# Side-chain substitutions in a helical minibinder against a DUF3576 protein

## The starting design

The starting design is a 67-residue, three-helix minibinder directed at a DUF3576 domain-containing protein from Alphaproteobacteria. All structures and binding effects described here come from computation, and none has been measured.

Target sequence: MIRLSRTAILATAILSLSACGGGRATSGALAPSQVTTIGVNSYLWRASLETLTFMGLTQTDSNGGVLVTDWYVNPQAPTERMKVTATILDQDLRADALRVSAVREVNQGGQWVSAPVKAATVQKLEDVILTRARDLRRTAITG

Starting binder sequence: SPSRREAIARLLRAMLSIAAVRGDERAAEEILRIFLDLMGRDDDDTEEFVEEFRREYERRYERRRRQ

The predicted pose of the binder on its target:
């Protein structure tokens, strides 16, 4: 009798709820595809890794283009340490797409205190990384 | 924390590895000088490490430098 009709109505209502849930197609359409189109320059990334890995790395976010080293203790003076951060800001291999910063600390009375870092030397580190990135690109294109 | 001897050995091994990967001793030497300067080393200390790096490079890779 009518029980079959109520079951059909409930099935219709369930299908209507599924149609309302069709906003999931919108969710599927919103699936991020950012990895392949917004990545950072791979040659700058590789050059930064090759140059900085010996310090130990605490952060390697290739999608965000961020490389953070561990604290590296000065082998001549174990009361001194340094940490380096390399940030890659662009997909293009440009001089202004690489930013390097360094933090130096010295131990005074058992506490680590900030110490000055020569900006010109940080720029030299940027230059050697950039030069290596250009060499890597040159080899990949010609070879 | 690593001893001073171990820290020095690690730095030199890293520079030798960079020289081998790039096939470029001068590039690795430049990187060594940059890091020593960033760490506040004076010129005399820097030259001592650079000479040790050159000795180790020559010992391990002398054949590669001959034509």
């Amino acid at each position: 009798m009518i029980r079959l009709s109520r079951t059909a109505i409930l099935a219709t209502a369930i299908l209507s709820l599924s149609a309302c849930g069709g906003g999931r197609a919108t969710s599927g359409a919103l699936a991020p595809s950012q990895v392949t189109t917004i990545g950072v320059n791979s040659y700058l990334w590789r050059a930064s890794l090759e140059t900085l890995t010996f310090m130990g790395l605490t952060q390697t976010d290739s999608n965000g283009g961020v490389l953070v080293t561990d604290w590296y203790v000065n082998p001549q003076a174990p009361t001194e340490r340094m940490k380096v951060t390399a940030t890659i800001l662009d997909q293009d291999l440009r001089a202004d797409a690489l930013r390097v910063s360094a933090v130096r600390e010295v131990n005074q009375g058992g506490q680590w205190v900030s110490a000055p870092v020569k900006a010109a030397t940080v720029q030299k580190l940027e230059d050697v990384i950039l030069t290596r990135a250009r060499d890597l690109r040159r080899t990949a294109i010609t070879g | 924390s690593p001893s001073r001897r171990e820290a020095i050995a690690r730095l030199l091994r890293a520079m030798l590895s960079i020289a081998a990967v790039r096939g470029d001793e001068r590039a690795a030497e430049e990187i060594l000088r940059i890091f020593l300067d960033l760490m506040g080393r004076d010129d005399d200390d820097t030259e001592e490490f650079v000479e040790e790096f050159r000795r180790e490079y020559e010992r391990r890779y002398e054949r590669r430098r001959r034509q």

The binder's first two helices form most of the interface. On helix 1, L11, A14 and M15 gather around target F54, while R4, A7 and I8 lie against the target loop at P75. Binder R22 hydrogen-bonds to target T51 and rests against target R132, despite their like charges.

Helix 2 presents I31, I34, F35, L38 and M39 to a largely nonpolar target surface that includes T51, F54, Y72, M82, L125 and V128. At its edge, binder D37 forms a salt bridge with target K118 and a hydrogen bond with target T121. Binder R41, in the following loop, and D45 and F49, on helix 3, touch target Q76.

Each mutant is made from, and compared with, the incumbent, meaning the best design up to that point. All substitutions are in the binder.

## R4Y and E30M

Together, R4Y and E30M are predicted to be harmful. Binder R4 donates a hydrogen bond to the backbone of target P75, whereas tyrosine finds no lasting partner. On helix 2, methionine touches target V128 just as glutamate does. Binder M39 also loses target N74 and P75, and binder F49 loses target Q76. A looser hold on this target loop may explain the result, although the two substitutions cannot be separated. The starting design remains the incumbent.

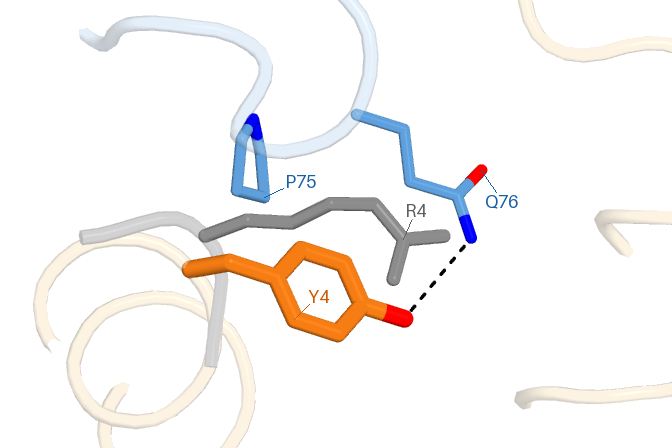
R4Y beside target P75 and Q76, with the old side chain in gray, the new one in orange and target residues in blue, as in all close-ups. Each close-up shows one of several predicted models, with close polar atoms joined by dashes; the text follows the consensus of the predictions, so the two can differ.

## D24I

The D24I mutant is far less likely to bind, by the model, and is dropped. Binder D24 sits in the loop between helices 1 and 2 with no persistent target contact, yet the mutant cannot be placed reliably on the target. The contacts do not explain this. Aspartate often stabilizes turns, so a β-branched, hydrophobic replacement may disturb the connection between the two helices.

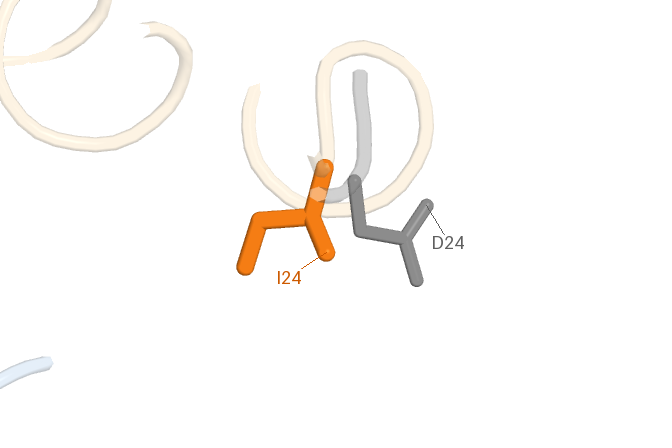
D24I, with no target residue near enough to be drawn.

## R10H

R10H comes out ahead in the prediction and becomes the incumbent. The arginine on helix 1 only grazes target Y72, and the histidine grazes both Y72 and F54. Nearby, binder R4 and I8 gain contact with target Q76. A compact ring may suit this aromatic edge better than a long, charged chain, but its direct contacts are so faint that the benefit could instead come from how helix 1 settles.

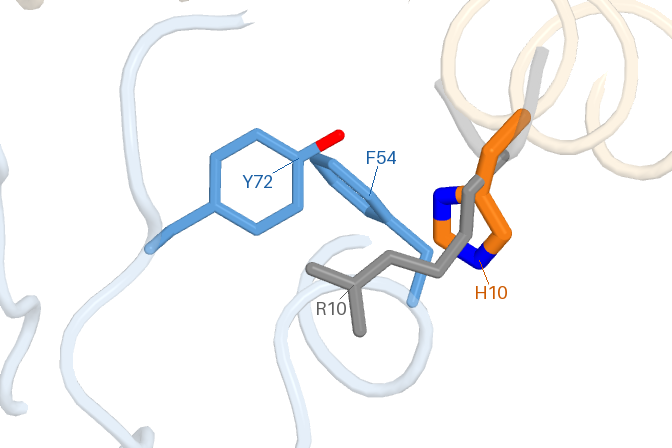
R10H with target F54 and Y72.

## L38A

L38A is expected to hurt substantially and is not kept. The leucine on helix 2 lies against target M82, T121 and V122. Alanine retains M82 and T121 and shows a backbone hydrogen bond to target R104, but no longer reaches V122. Although binder L11 gains target Y72, helix 2 loses ground: I34 leaves target V128, F35 leaves target L52, and D37 loses its hydrogen bond to target T121. The leucine probably fills a hydrophobic hollow and helps seat the whole helix.

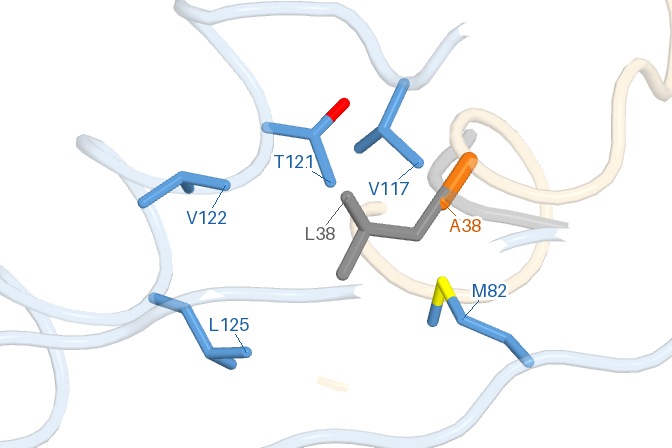
L38A among target M82, V117, T121, V122 and L125.

## R22E and D45E

Combining R22E with D45E is predicted to diminish binding sharply, and neither is retained. In the incumbent, binder R22 hydrogen-bonds to target T51 and lies along target R132, while binder D45 only brushes target Q76. The mutant has no dependable bound arrangement.

Glutamate might seem a natural partner for R132, but it lacks arginine's reach and hydrogen-bond donors, and it would also sit near target E50. Position 22 is the likelier cause, given how peripheral D45 is, but the pair does not establish this.

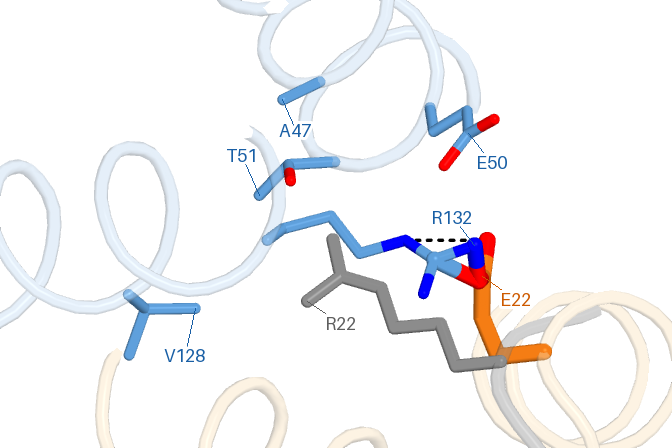
R22E with target A47, E50, T51, V128 and R132.

## I31K

With I31K, the design falls behind in the prediction, leaving the incumbent unchanged. Lysine touches the same target residues as isoleucine, T51 and V128, but the binder shifts. On helix 1, E6 and A7 gain backbone hydrogen bonds to target N74, and L11 gains one to target Y72. Meanwhile, binder R4 and I8 lose target Q76, and A7 loses target P75. The new bonds apparently do not offset the cost of placing a charge in a mostly nonpolar site.

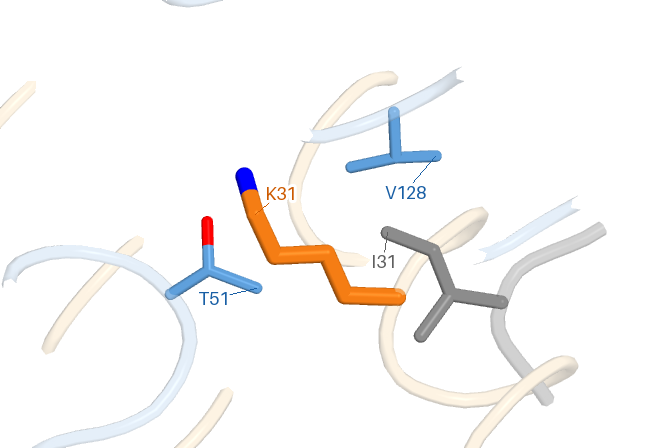
I31K with target T51 and V128.

## M39F

M39F is predicted to be very harmful and is rejected. At the end of helix 2, the methionine fits among target Y72, N74, P75 and M82. With phenylalanine, the model finds no convincing way to dock the binder. Both side chains are hydrophobic, so shape is the probable issue: methionine can bend between the target's loop and strand, whereas a rigid ring cannot.

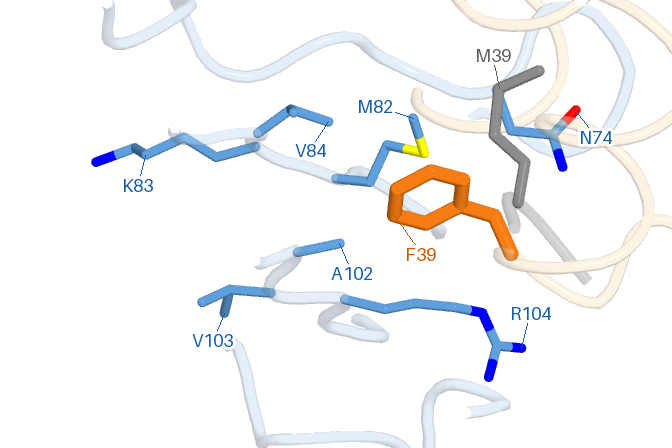
M39F, with the mutant laid onto the earlier design's pose, beside target N74, M82, K83, V84, A102, V103 and R104.

## M15E

The model makes M15E much less likely to bind, so the incumbent stands. Binder M15, on helix 1, rests against target F54, and the glutamate mutant yields no trustworthy complex. A carboxylate here would probably have to shed water against an aromatic ring, giving up a favorable nonpolar contact as well.

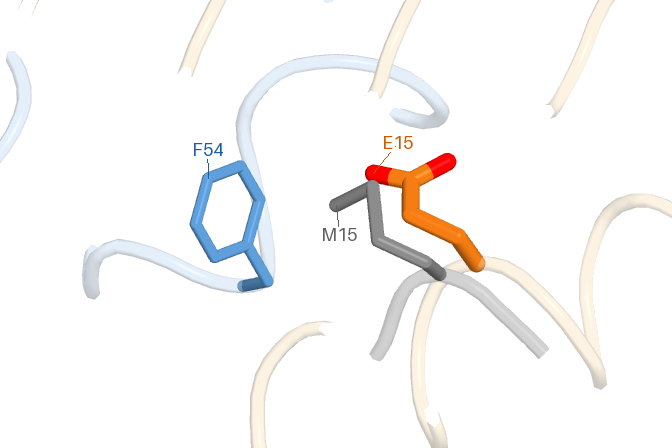
M15E beside target F54.

## A14W and L38V

The mutant carrying A14W and L38V comes out far behind in the prediction and is set aside. In the incumbent, binder A14 meets target F54, and binder L38 meets target M82, T121 and V122. The mutant's placement is too uncertain to assign contacts. Tryptophan may crowd a space suited to a methyl group, and valine may be too short for the hollow, as alanine seems to be. Either or both could be responsible.

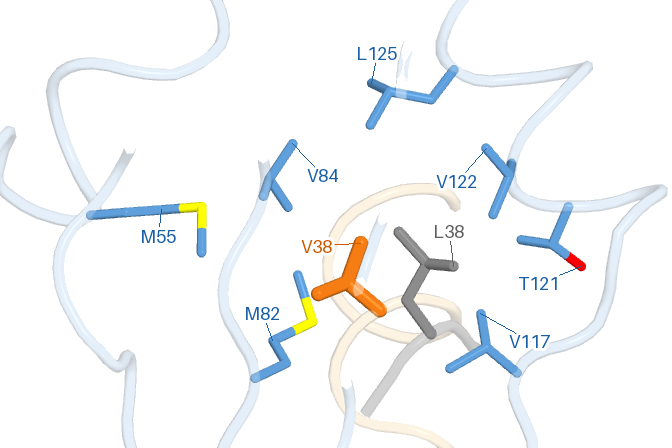
L38V, with the mutant laid onto the earlier design's pose, among target M55, M82, V84, V117, T121, V122 and L125.

## R22I and D42S

R22I with D42S is expected to hurt considerably, and the pair is discarded. Isoleucine still touches target R132 and removes the like-charge pairing, but it cannot hydrogen-bond to target T51. Binder position 42, in a loop, has no regular target contact as either aspartate or serine. Binder M39 also loses target P75.

Both mutants that replace R22 fare badly, suggesting that its hydrogen bond and reach outweigh any repulsion. Each carries another substitution, however, so this remains an inference.

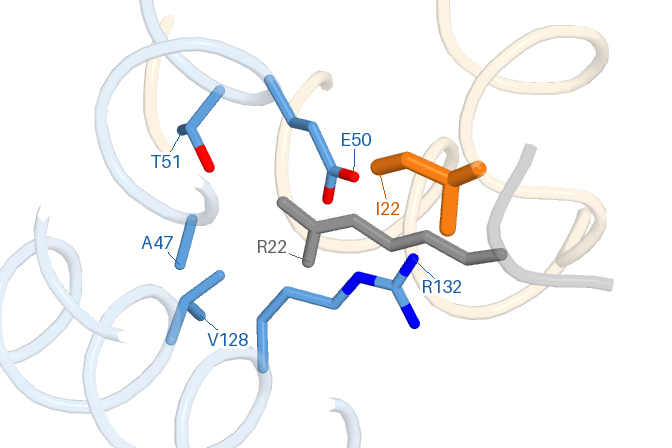
R22I with target A47, E50, T51, V128 and R132.

## D37E and R41K

D37E and R41K are predicted to be harmless together, but they offer no clear gain and are not carried forward. The longer glutamate keeps the hydrogen bond to target T121 and moves the salt bridge from target K118 to K124. Lysine at binder position 41 gives up the arginine's hydrogen bond and contact with target Q76. This edge seems adaptable, with either target lysine able to partner an acid, although opposing effects could also cancel.

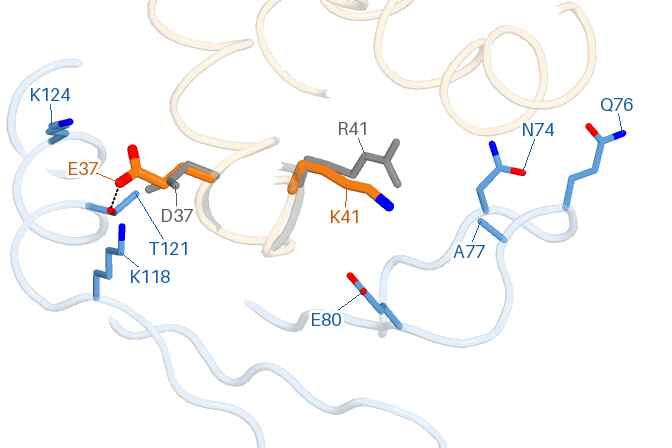
D37E and R41K with target N74, Q76, A77, E80, K118, T121 and K124.

## I31L and E51R

The combination of I31L and E51R is predicted to boost binding, and both join R10H in the new incumbent. Leucine preserves isoleucine's contacts with target T51 and V128. Binder position 51, on helix 3, makes no sustained target contact before or after.

The differences appear elsewhere. Binder I34 gains target T121, L38 gains target A102, and L11 forms a backbone hydrogen bond to target Y72. Binder R4 and I8 release target Q76, and A7 releases target P75. Leucine's different branching may let helix 2 sit more snugly, while the charge reversal could act within the binder. Neither substitution can be credited alone.

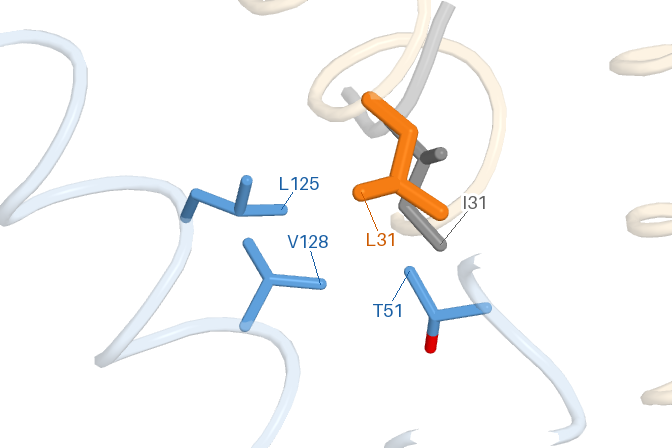
I31L with target T51, L125 and V128.

## I34Y

Predicted binding diminishes with I34Y, which is not adopted. The isoleucine on helix 2 lies across target T121, K124 and L125. Tyrosine keeps T121 and K124 but trades L125 for V128. Binder F35 gains target T51, and binder E30 loses target V128. The larger ring may be unable to nestle against L125 as an aliphatic side chain does.

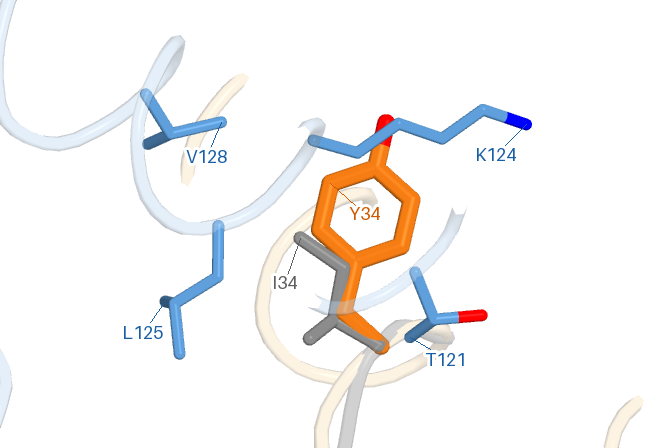
I34Y with target T121, K124, L125 and V128.

## E6A

E6A comes out about level in the prediction, so the incumbent keeps its glutamate. Near the start of helix 1, binder E6 skims target N74 and Q76, and alanine skims only N74. Such a marginal side chain appears to contribute little to the interface.

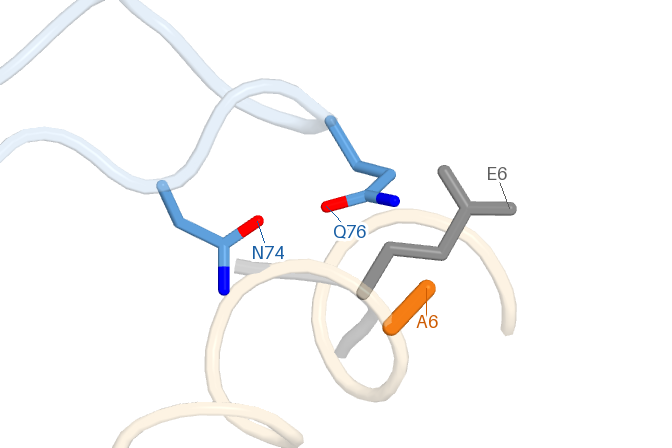
E6A with target N74 and Q76.

## M39F with R10H, I31L and E51R

In this background, M39F is again expected to hurt, though less severely, and it is not kept. The mutant now docks, with phenylalanine touching target Y72 and M82 as methionine does. Its binder neighbor L38, however, loses target A102. The ring may be nudging the end of helix 2 away from the target, consistent with a preference for flexibility in both backgrounds.

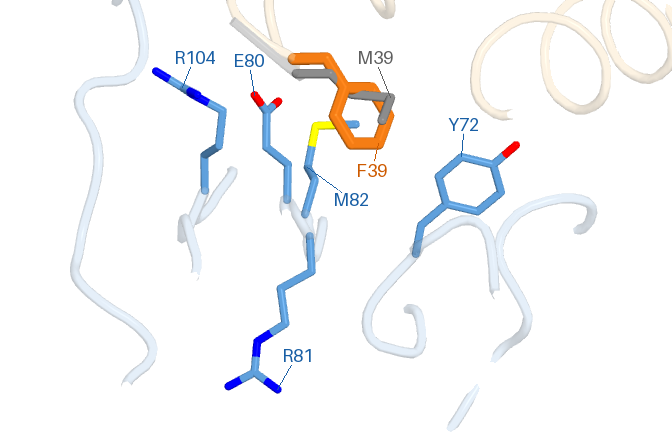
M39F with target Y72, E80, R81, M82 and R104.

## I34V

The model expects I34V neither to help nor to hurt, and the incumbent is retained. Valine keeps the contacts with target T121, K124 and L125, so a smaller branched side chain seems sufficient. Binder E30 loses target V128, as it does with I34Y, which suggests that this loss alone does not explain the tyrosine result.

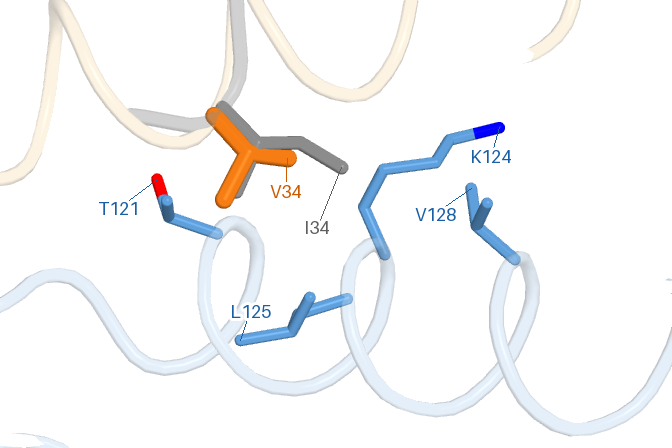
I34V with target T121, K124, L125 and V128.

## The final design

The best design overall carries R10H, I31L and E51R. It comes out far ahead of the starting design in the prediction, and its interface is modelled with confidence.

Final binder sequence: SPSRREAIAHLLRAMLSIAAVRGDERAAEELLRIFLDLMGRDDDDTEEFVREFRREYERRYERRRRQ

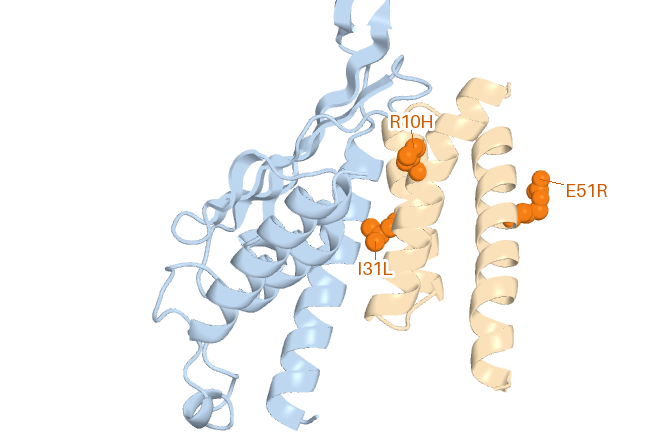
The whole final complex, with the target in pale blue, the binder in pale orange and the side chains that differ from the start as orange spheres.

## What this target wants from a binder

The predictions favor a closely fitted hydrophobic face built from two helices. On helix 1, binder L11, A14 and M15 cover target F54, with histidine preferred to arginine at the adjacent position 10. On helix 2, they favor an aliphatic residue at 31 against target T51 and V128, isoleucine or valine at 34 against target L125, a full-length leucine at 38 against target M82, and a flexible methionine at 39. Binder F35 contacts target L52, F54, M82 and L125 at the center, although its importance is not tested by substitution.

Around this core, the predictions favor an acid at binder position 37, near target K118 or K124, and aspartate over isoleucine in the loop at 24. Less directly, they support keeping binder R22 for its hydrogen bond to target T51. Binder position 6, and apparently 41, allow some freedom.

The changes they disfavor are charges at binder positions 15 and 31, aromatic rings at 34 and 39, shortening at 38 and, less certainly, bulk at 14. A nearby like charge is not reason enough to replace a residue, since binder R22 and D24 lie close to target R132 and D135, respectively, even in the best predicted complex.